# Fitting a minibinder to a Catovirus ubiquitin-conjugating enzyme E2

A surface that mixes hydrocarbon with charge is awkward to bind, because covering its greasy side chains risks stripping water from the polar ones beside them. The ubiquitin-conjugating enzyme E2 from Catovirus posed this problem near its N-terminus, where isoleucines and methionines lay among asparagine, threonine and charged residues.

Target sequence: MIPRNIQLIDELEESMKGKYGEVSFGVLDNDITLTNWQGSIITNKGDIIEFTFVCEMNYPMTPPKITFNINNQNNYITKICLNDGTLKNDVKEKLDWKSNHTIGEYLTRIKRMIDN

Starting binder, 94 residues: SNESIIKLIKILLKAARDILENGELDEETQEALEEIEEVLIQLLEVVRRHDDDDNKALKRRIKNYLKKLVDYIPKYSGFDIADEIEDEEDDVFN

Backbone model:
Amino acid sequence: MIPRNIQLIDELEESMKGKYGEVSFGVLDNDITLTNWQGSIITNKGDIIEFTFVCEMNYPMTPPKITFNINNQNNYITKICLNDGTLKNDVKEKLDWKSNHTIGEYLTRIKRMIDN
Amino acid sequence: SNESIIKLIKILLKAARDILENGELDEETQEALEEIEEVLIQLLEVVRRHDDDDNKALKRRIKNYLKKLVDYIPKYSGFDIADEIEDEEDDVFN
């Protein structure tokens, strides 16, 4: 069983190498506990959607807890999140987080929902 | 090797414990070091369980995390502890 922080370091490195293309993420303020993160999605139309997320201490048993920067100019966000920037419940159910999923895969699925 | 990785984990764990016992830390830093202590204990068990040399990907992931700790922990330690970390760092990463 690989510790949470080892898994998260590996995921950070893959994002830094550009594995997920127009989805990118990194640790906020060099948080050594790997809890507070930030990221961005570039939509197919070229819009930039920014967000933060929290990886709880029991990650990967729970998904990244995402909060989108709710900017009045990003109509794509209203499909997937509430007015506080958090994901709608039906979106979370559709994503159906499993402990063998990764942050990059999760965010890529969200990008697909935004682009569709 | 596993032996050098185990040595570094033990030094970092000792350093974290010494800082937690003797340091005047803000609450955020104390919580981070307590978390790091728990992770280091878990890593020590993981490396010991995989003492065969067949899991190079796991060892690389462990070394990557240890490299971040080598940069972080000495900020809060005395000079003697920082020197011990630097000595063991060379054995693990070079």

Nothing here was measured: the structures were predicted, and each mutation's effect was judged by comparing computed interfaces. Mutated positions always belong to the binder, and the residues they touch to the target. The starting design had no reliably predicted placement on the enzyme, so it had no contacts to describe.

## Mutant 1

Glutamate 35 to arginine in helix 2 was combined with lysine 68 to proline and tyrosine 72 to methionine in helix 3. Together they were predicted to impair binding relative to the start. No clear pose emerged. Proline lacks a backbone amide hydrogen and may have disturbed helix 3, though its effect was not isolated.

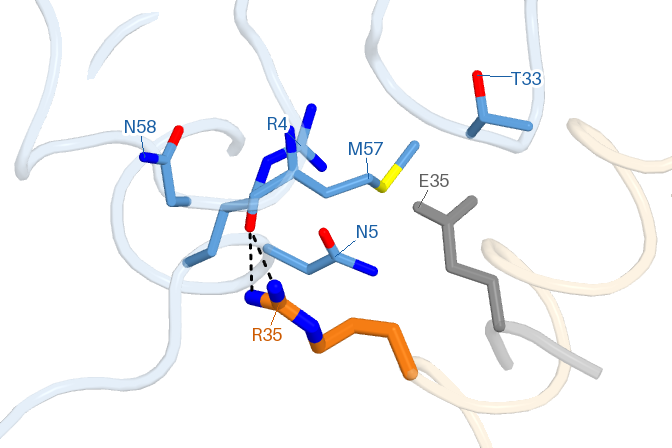
Glutamate 35 to arginine, with the old side chain gray, the new one orange, and target residues including Arg4, Thr33 and Met57 blue. Each close-up shows one of several predicted models, with close polar atoms joined by dashes; the text counts only contacts that most of the models share.

## Mutant 2

The starting binder was altered by leucine 43 to tyrosine in helix 2, with isoleucine 62 to alanine and leucine 69 to phenylalanine in helix 3. Its predicted grip loosened, and its placement stayed uncertain. Resizing three hydrophobic side chains may have upset the fit between the helices.

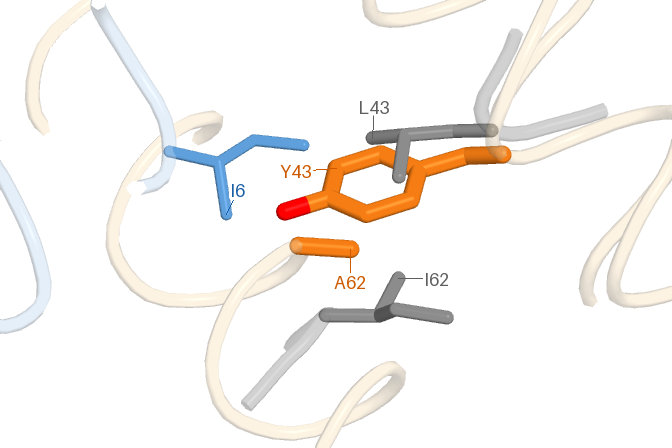
Leucine 43 to tyrosine and isoleucine 62 to alanine with target Ile6, the old binder overlaid on the new pose.

## Mutant 3

Helix 2 received alanine 32 to leucine and leucine 43 to phenylalanine, and helix 3 arginine 61 to glutamate. In the model, these appeared to leave the binder worse at binding than the start. Without a trustworthy pose, I could not separate the added bulk from the charge reversal.

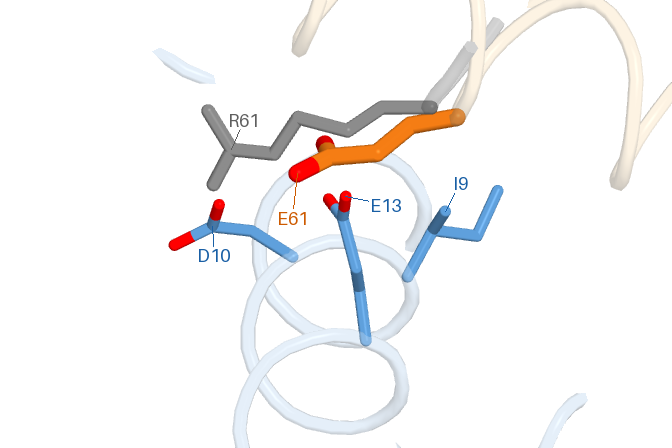
Arginine 61 to glutamate with target Ile9, Asp10 and Glu13, the old binder overlaid on the new pose.

## Mutant 4

Arginine 60 to glutamate and lysine 68 to glutamine removed two positive charges from helix 3. This sequence was predicted to bind more loosely than the start, again without a settled position. A more negative helix might suit the target's acidic residues poorly, but no contacts established that.

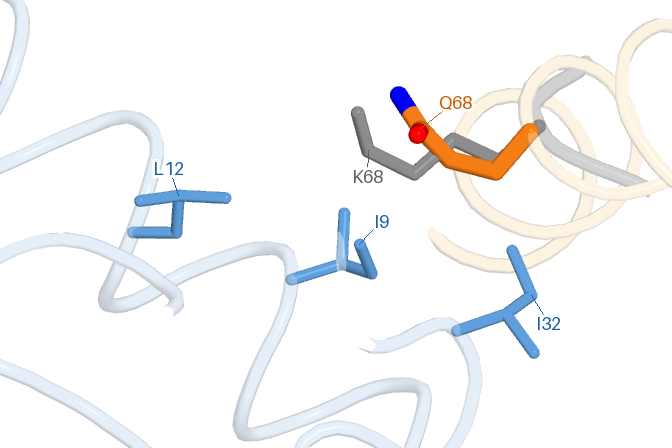
Lysine 68 to glutamine with target Ile9, Leu12 and Ile32.

## Mutant 5

Glutamine 42 to tryptophan in helix 2 came with arginine 61 to lysine and tyrosine 65 to threonine in helix 3. If these were introduced, binding was expected to weaken relative to the start. One aromatic ring arrived and another left, with no dependable pose to show which mattered.

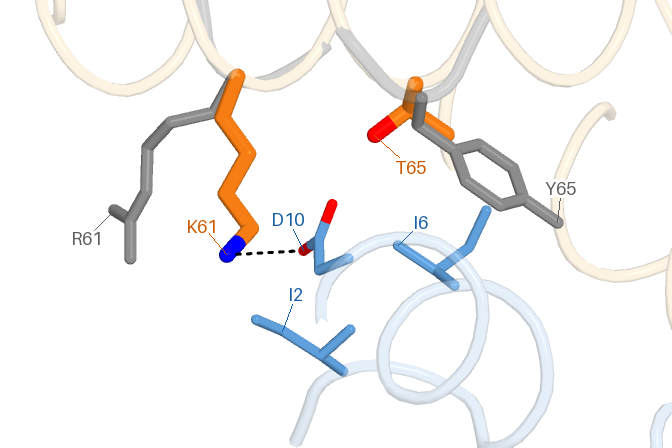
Arginine 61 to lysine and tyrosine 65 to threonine with target Ile2, Ile6 and Asp10, the old binder overlaid on the new pose.

## Mutant 6

Next came isoleucine 36 to phenylalanine in helix 2 and asparagine 64 to aspartate in helix 3. Once they were introduced, the computed interaction weakened. Docking remained unresolved and offered no explanation, and the starting sequence stayed the best design so far.

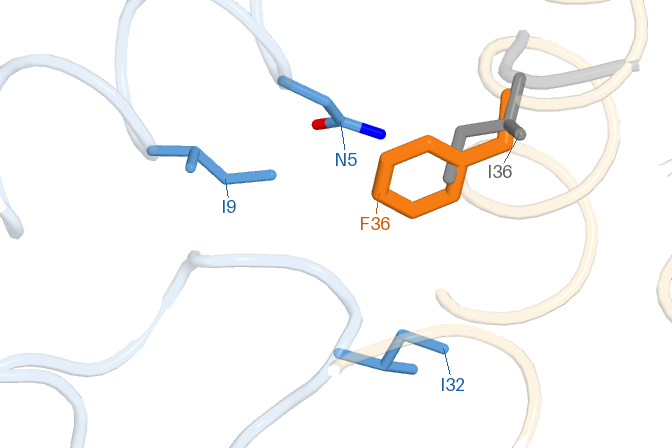
Isoleucine 36 to phenylalanine with target Asn5, Ile9 and Ile32, the old binder overlaid on the new pose.

## Mutant 7

Valine 39 to isoleucine and valine 46 to phenylalanine enlarged two side chains two turns apart on helix 2. The pair was predicted to improve binding, and this became the best design so far.

The binder now took a well-defined position. Its Ile39 lay against the target's Asn5, Thr33 and Met57, while Phe46 covered Met1, Ile2 and Pro3. The larger side chains plausibly reached surface that the valines could not, with the ring suiting the nonpolar N-terminus, although neither was tested alone.

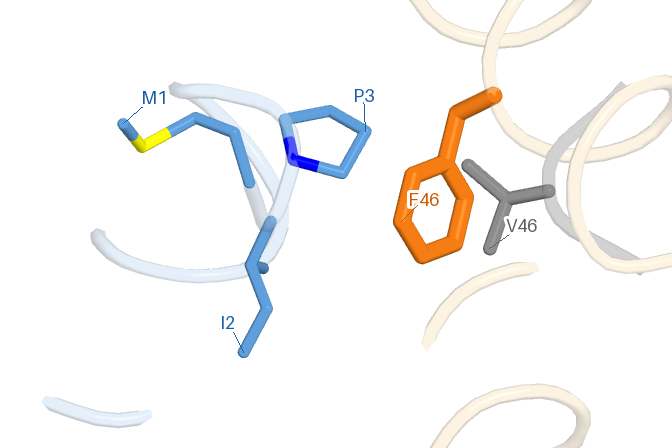
Valine 46 to phenylalanine with target Met1, Ile2 and Pro3.

## Mutant 8

Mutant 7 was altered by glutamine 42 to glutamate, isoleucine 62 to valine and leucine 69 to tyrosine. Gln42 had grazed the target's Pro3, Arg4 and Met57, while Ile62 rested on Ile6 and Leu69 on Ile32. The predicted grip loosened greatly, and the defined pose vanished. Shortening one hydrophobic contact while enlarging another may have spoiled a close fit.

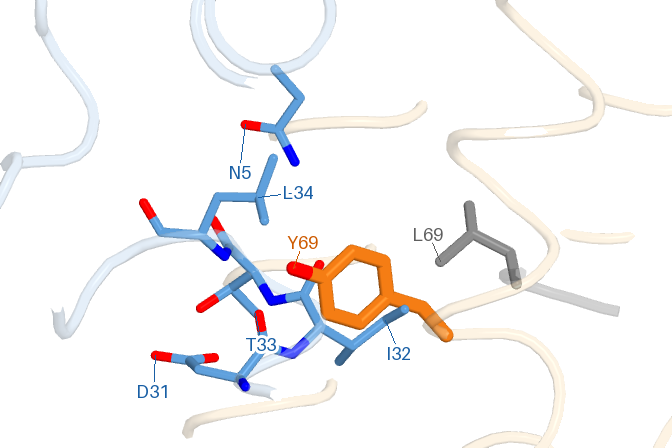
Leucine 69 to tyrosine with target Asn5, Ile32 and Thr33, the mutant overlaid on the earlier pose.

## Mutant 9

Arginine 60 to tyrosine replaced a residue that just reached the target's Glu13. Tyrosine 65 to phenylalanine changed one that lay against Asn5 and Ile9 and hydrogen-bonded to Asn5. In the model, the pair appeared to leave the binder worse at binding, with no reliable placement. Losing the Tyr65 hydroxyl could explain this, as could losing the positive charge near Glu13.

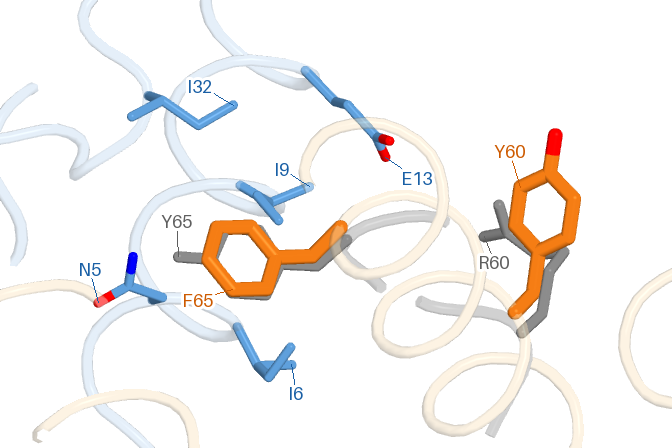
Tyrosine 65 to phenylalanine and arginine 60 to tyrosine with target Asn5, Ile9 and Glu13.

## Mutant 10

Phenylalanine 46 to valine removed the ring from the target's first three residues. Arginine 61 to valine replaced a side chain that lay along Ile6 and Asp10 and formed a salt bridge with the latter. This sequence was predicted to bind far more loosely, and its pose became uncertain. Valine was perhaps too short for either patch.

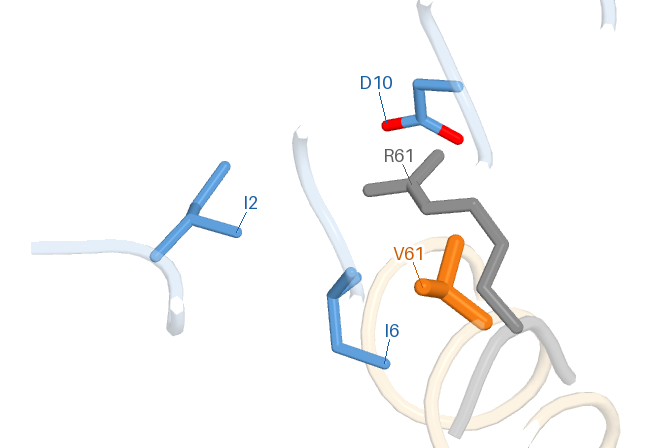
Arginine 61 to valine with target Ile2, Ile6 and Asp10, the mutant overlaid on the earlier pose.

## Mutant 11

Lysine 68 to aspartate and tyrosine 72 to glutamate concerned the target's Ile32, which the lysine brushed and the tyrosine leaned on. With both introduced, binding was expected to stay about the same, and mutant 7 was retained. Asp68 made no persistent contact, while Glu72 still lay against Ile32, presumably through its methylenes. This end of helix 3 seemed tolerant.

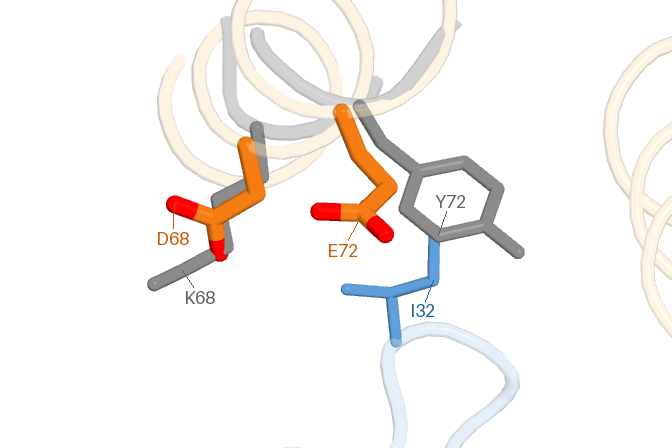
Tyrosine 72 to glutamate and lysine 68 to aspartate with target Ile32.

## Mutant 12

Isoleucine 39 to tyrosine, tyrosine 65 to glutamate and tyrosine 72 to phenylalanine came together. Ile39 had touched the target's Asn5, Thr33 and Met57, Tyr65 had engaged Asn5 and Ile9, and Tyr72 had met Ile32. Once they were introduced, the computed interaction weakened sharply and the pose was lost. A carboxylate would be a poor cover for Ile9, though the ring at 39 may also have crowded the interface.

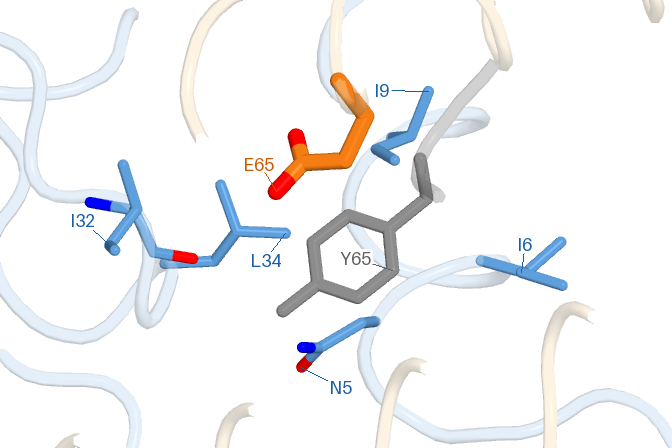
Tyrosine 65 to glutamate with target Asn5, Ile6, Ile9 and Ile32.

## Mutant 13

Isoleucine 39 to leucine reshaped the contact with the target's Asn5, Thr33 and Met57, and phenylalanine 46 to arginine put a charge where the ring had covered Met1, Ile2 and Pro3. These were predicted to impair binding severely, leaving no credible pose. I suspected the arginine, since mutant 10 had also lost the ring, but neither mutant isolated that position.

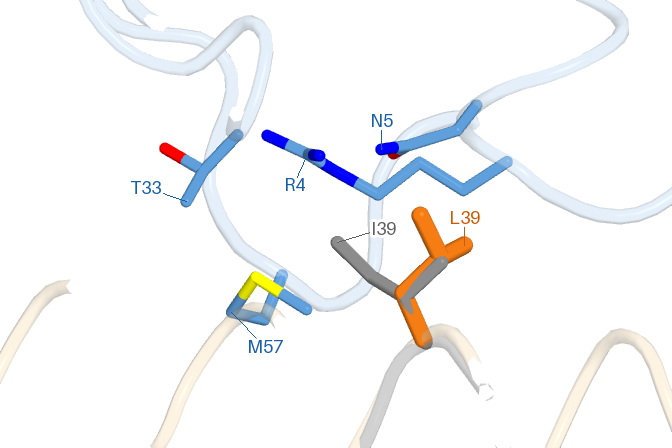
Isoleucine 39 to leucine with target Arg4, Asn5, Thr33 and Met57, the mutant overlaid on the earlier pose.

## Mutant 14

The binder was altered by glutamate 38 to tryptophan, arginine 61 to lysine and isoleucine 62 to aspartate. Glu38 in helix 2 had touched the target's Met57, both Arg61 and Ile62 had lain on Ile6, and Arg61 had also paired with Asp10. The predicted grip loosened greatly, and the placement became unreliable. Burying aspartate against Ile6 seemed the likeliest cost, since a carboxylate gives up water reluctantly.

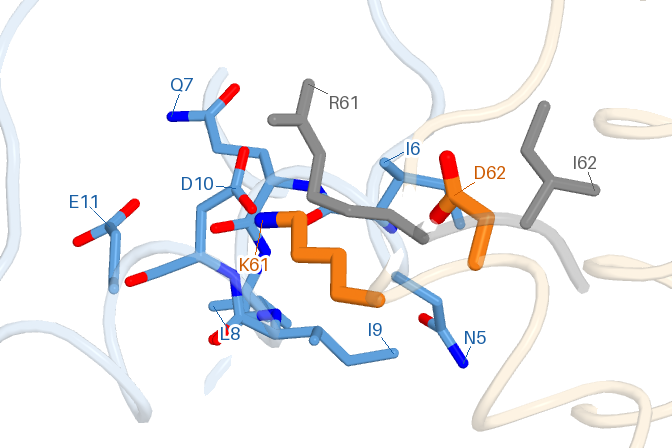
Arginine 61 to lysine and isoleucine 62 to aspartate with target Ile6, Ile9 and Asp10, the mutant overlaid on the earlier pose.

## Mutant 15

Alanine 32 to threonine changed a residue that skimmed the target's Thr33, and asparagine 55 to aspartate changed a loop residue with no lasting target contact. In the model, these appeared to leave the binder better at binding, and this replaced mutant 7 as the best design so far.

The binder's Thr32 lightly touched the target's Ile32 and Thr33, Asp55 made no steady contact, and the binder's Ile36 eased away from Ile32. These contacts did not explain the gain. Aspartate might have stabilized the start of helix 3, but that was conjecture.

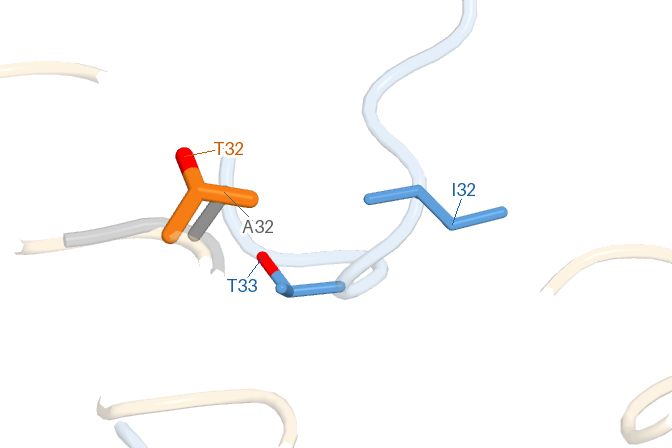
Alanine 32 to threonine with target Ile32 and Thr33.

## Mutant 16

Alanine 57 to lysine and lysine 68 to arginine both lay in helix 3. Ala57 had no consistent partner, and Lys68 now rested on the target's Ile32. This sequence was predicted to bind about as tightly as mutant 15, which was kept.

Lys57 found no partner, and Arg68 lay on the target's Ile9. The binder's Ile36 regained Ile32 and Arg60 paired with Glu13, though close to the like-charged Lys17. Meanwhile Glu38 lost the target's Met57 and Leu43 lost Pro3, so gains and losses may have cancelled.

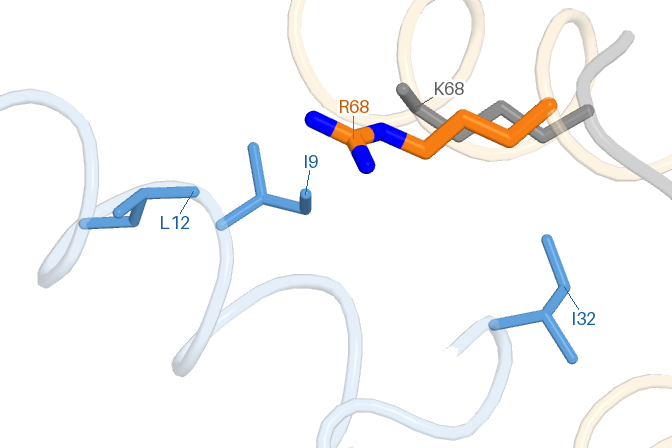
Lysine 68 to arginine with target Ile9, Leu12 and Ile32.

## Mutant 17

Isoleucine 36 to valine, isoleucine 39 to lysine and arginine 61 to leucine were made together. Ile36 had grazed the target's Ile32 and Thr33, Ile39 had lain on Asn5, Thr33 and Met57, and Arg61 had rested against Asp10 in a salt bridge. With these introduced, binding was expected to improve greatly, making this the best design so far.

Leu61 spread across the target's Ile6, Ile9 and Asp10, whereas Val36 only brushed Ile32 and Lys39 skimmed Arg4, Asn5 and Met57. The binder's Thr32 settled onto Thr33, and Arg60 paired with Glu13 near Lys17. Glu35 lost a hydrogen bond to the target's Thr33, Glu38 left Met57, and Leu43 left Pro3.

I inferred that covering two isoleucines was worth more than the Asp10 salt bridge, with leucine reaching further than the valine of mutant 10. The three mutations were never separated, however.

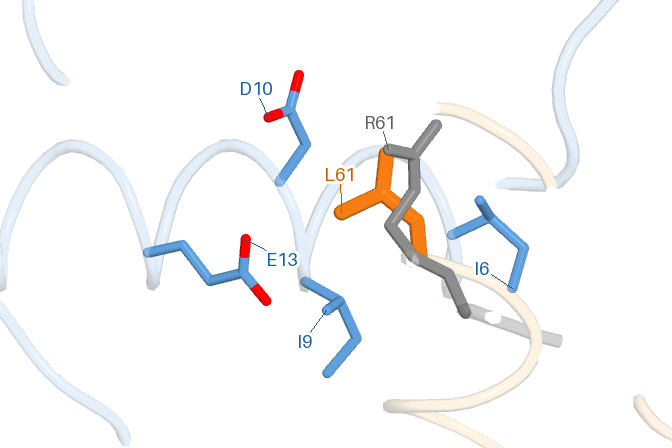
Arginine 61 to leucine with target Ile6, Ile9, Asp10 and Glu13.

## Mutant 18

Leucine 58 to phenylalanine and tyrosine 72 to phenylalanine changed helix 3 residues resting on the target's Ile2 and Ile32, respectively. Once they were introduced, the computed interaction weakened relative to mutant 17. Yet Phe58 touched both Ile2 and Ile6, Phe72 kept Ile32, and the binder's Lys39 settled onto Met57. The contacts gave no reason for the decline, though the ring at 58 may have fitted awkwardly.

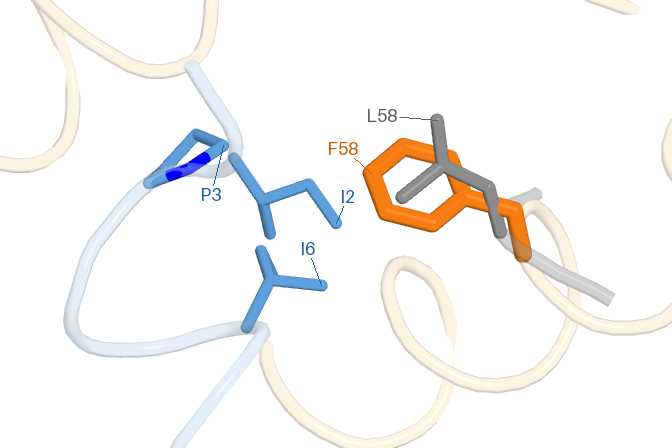
Leucine 58 to phenylalanine with target Ile2, Pro3 and Ile6.

## What this target wants from a binder

Mutant 17 was the best overall, with a confidently modelled interface and far better predicted binding than the start. It carried Thr32, Val36, Lys39, Phe46, Asp55 and Leu61.

Final binder: SNESIIKLIKILLKAARDILENGELDEETQETLEEVEEKLIQLLEFVRRHDDDDDKALKRLIKNYLKKLVDYIPKYSGFDIADEIEDEEDDVFN

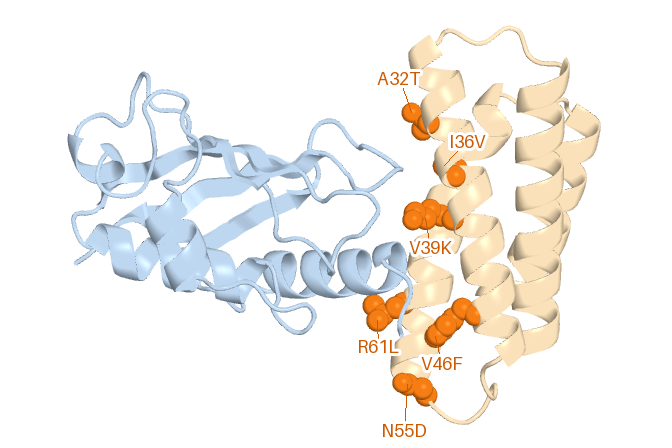
The final complex, with the target pale blue, the binder pale orange and side chains that differ from the start as orange spheres.

The predictions favored hydrophobic cover for the target's N-terminal residues and first helix. The binder's Phe46 lay on Ile2 and Pro3, with Leu58 also on Ile2. Leu43, Leu61 and Ile62 surrounded the target's Ile6, and Leu61 extended to Ile9. Tyr65 suited the mixed chemistry especially well, laying its ring on Ile6 and Ile9 while hydrogen-bonding to Asn5.

Around that core, the binder's Leu69 and Tyr72 met the target's Ile32, Thr32 and Glu35 met Thr33, and Glu35 also reached Met57. Arg60 and Asn64 gave the target's Glu13 a salt bridge and a hydrogen bond, while Asn64 and Lys68 flanked Ile9. Binder positions 39, 68 and 72 each accepted charge in at least one setting.

Although every mutant combined several changes, the predictions argued against shrinking or charging positions 46 and 62, replacing Tyr65, or putting aromatic rings at 43, 58 or 69. They favored a phenylalanine at 46, a tyrosine at 65 and leucine-sized aliphatic side chains around them, with charges kept toward the rim.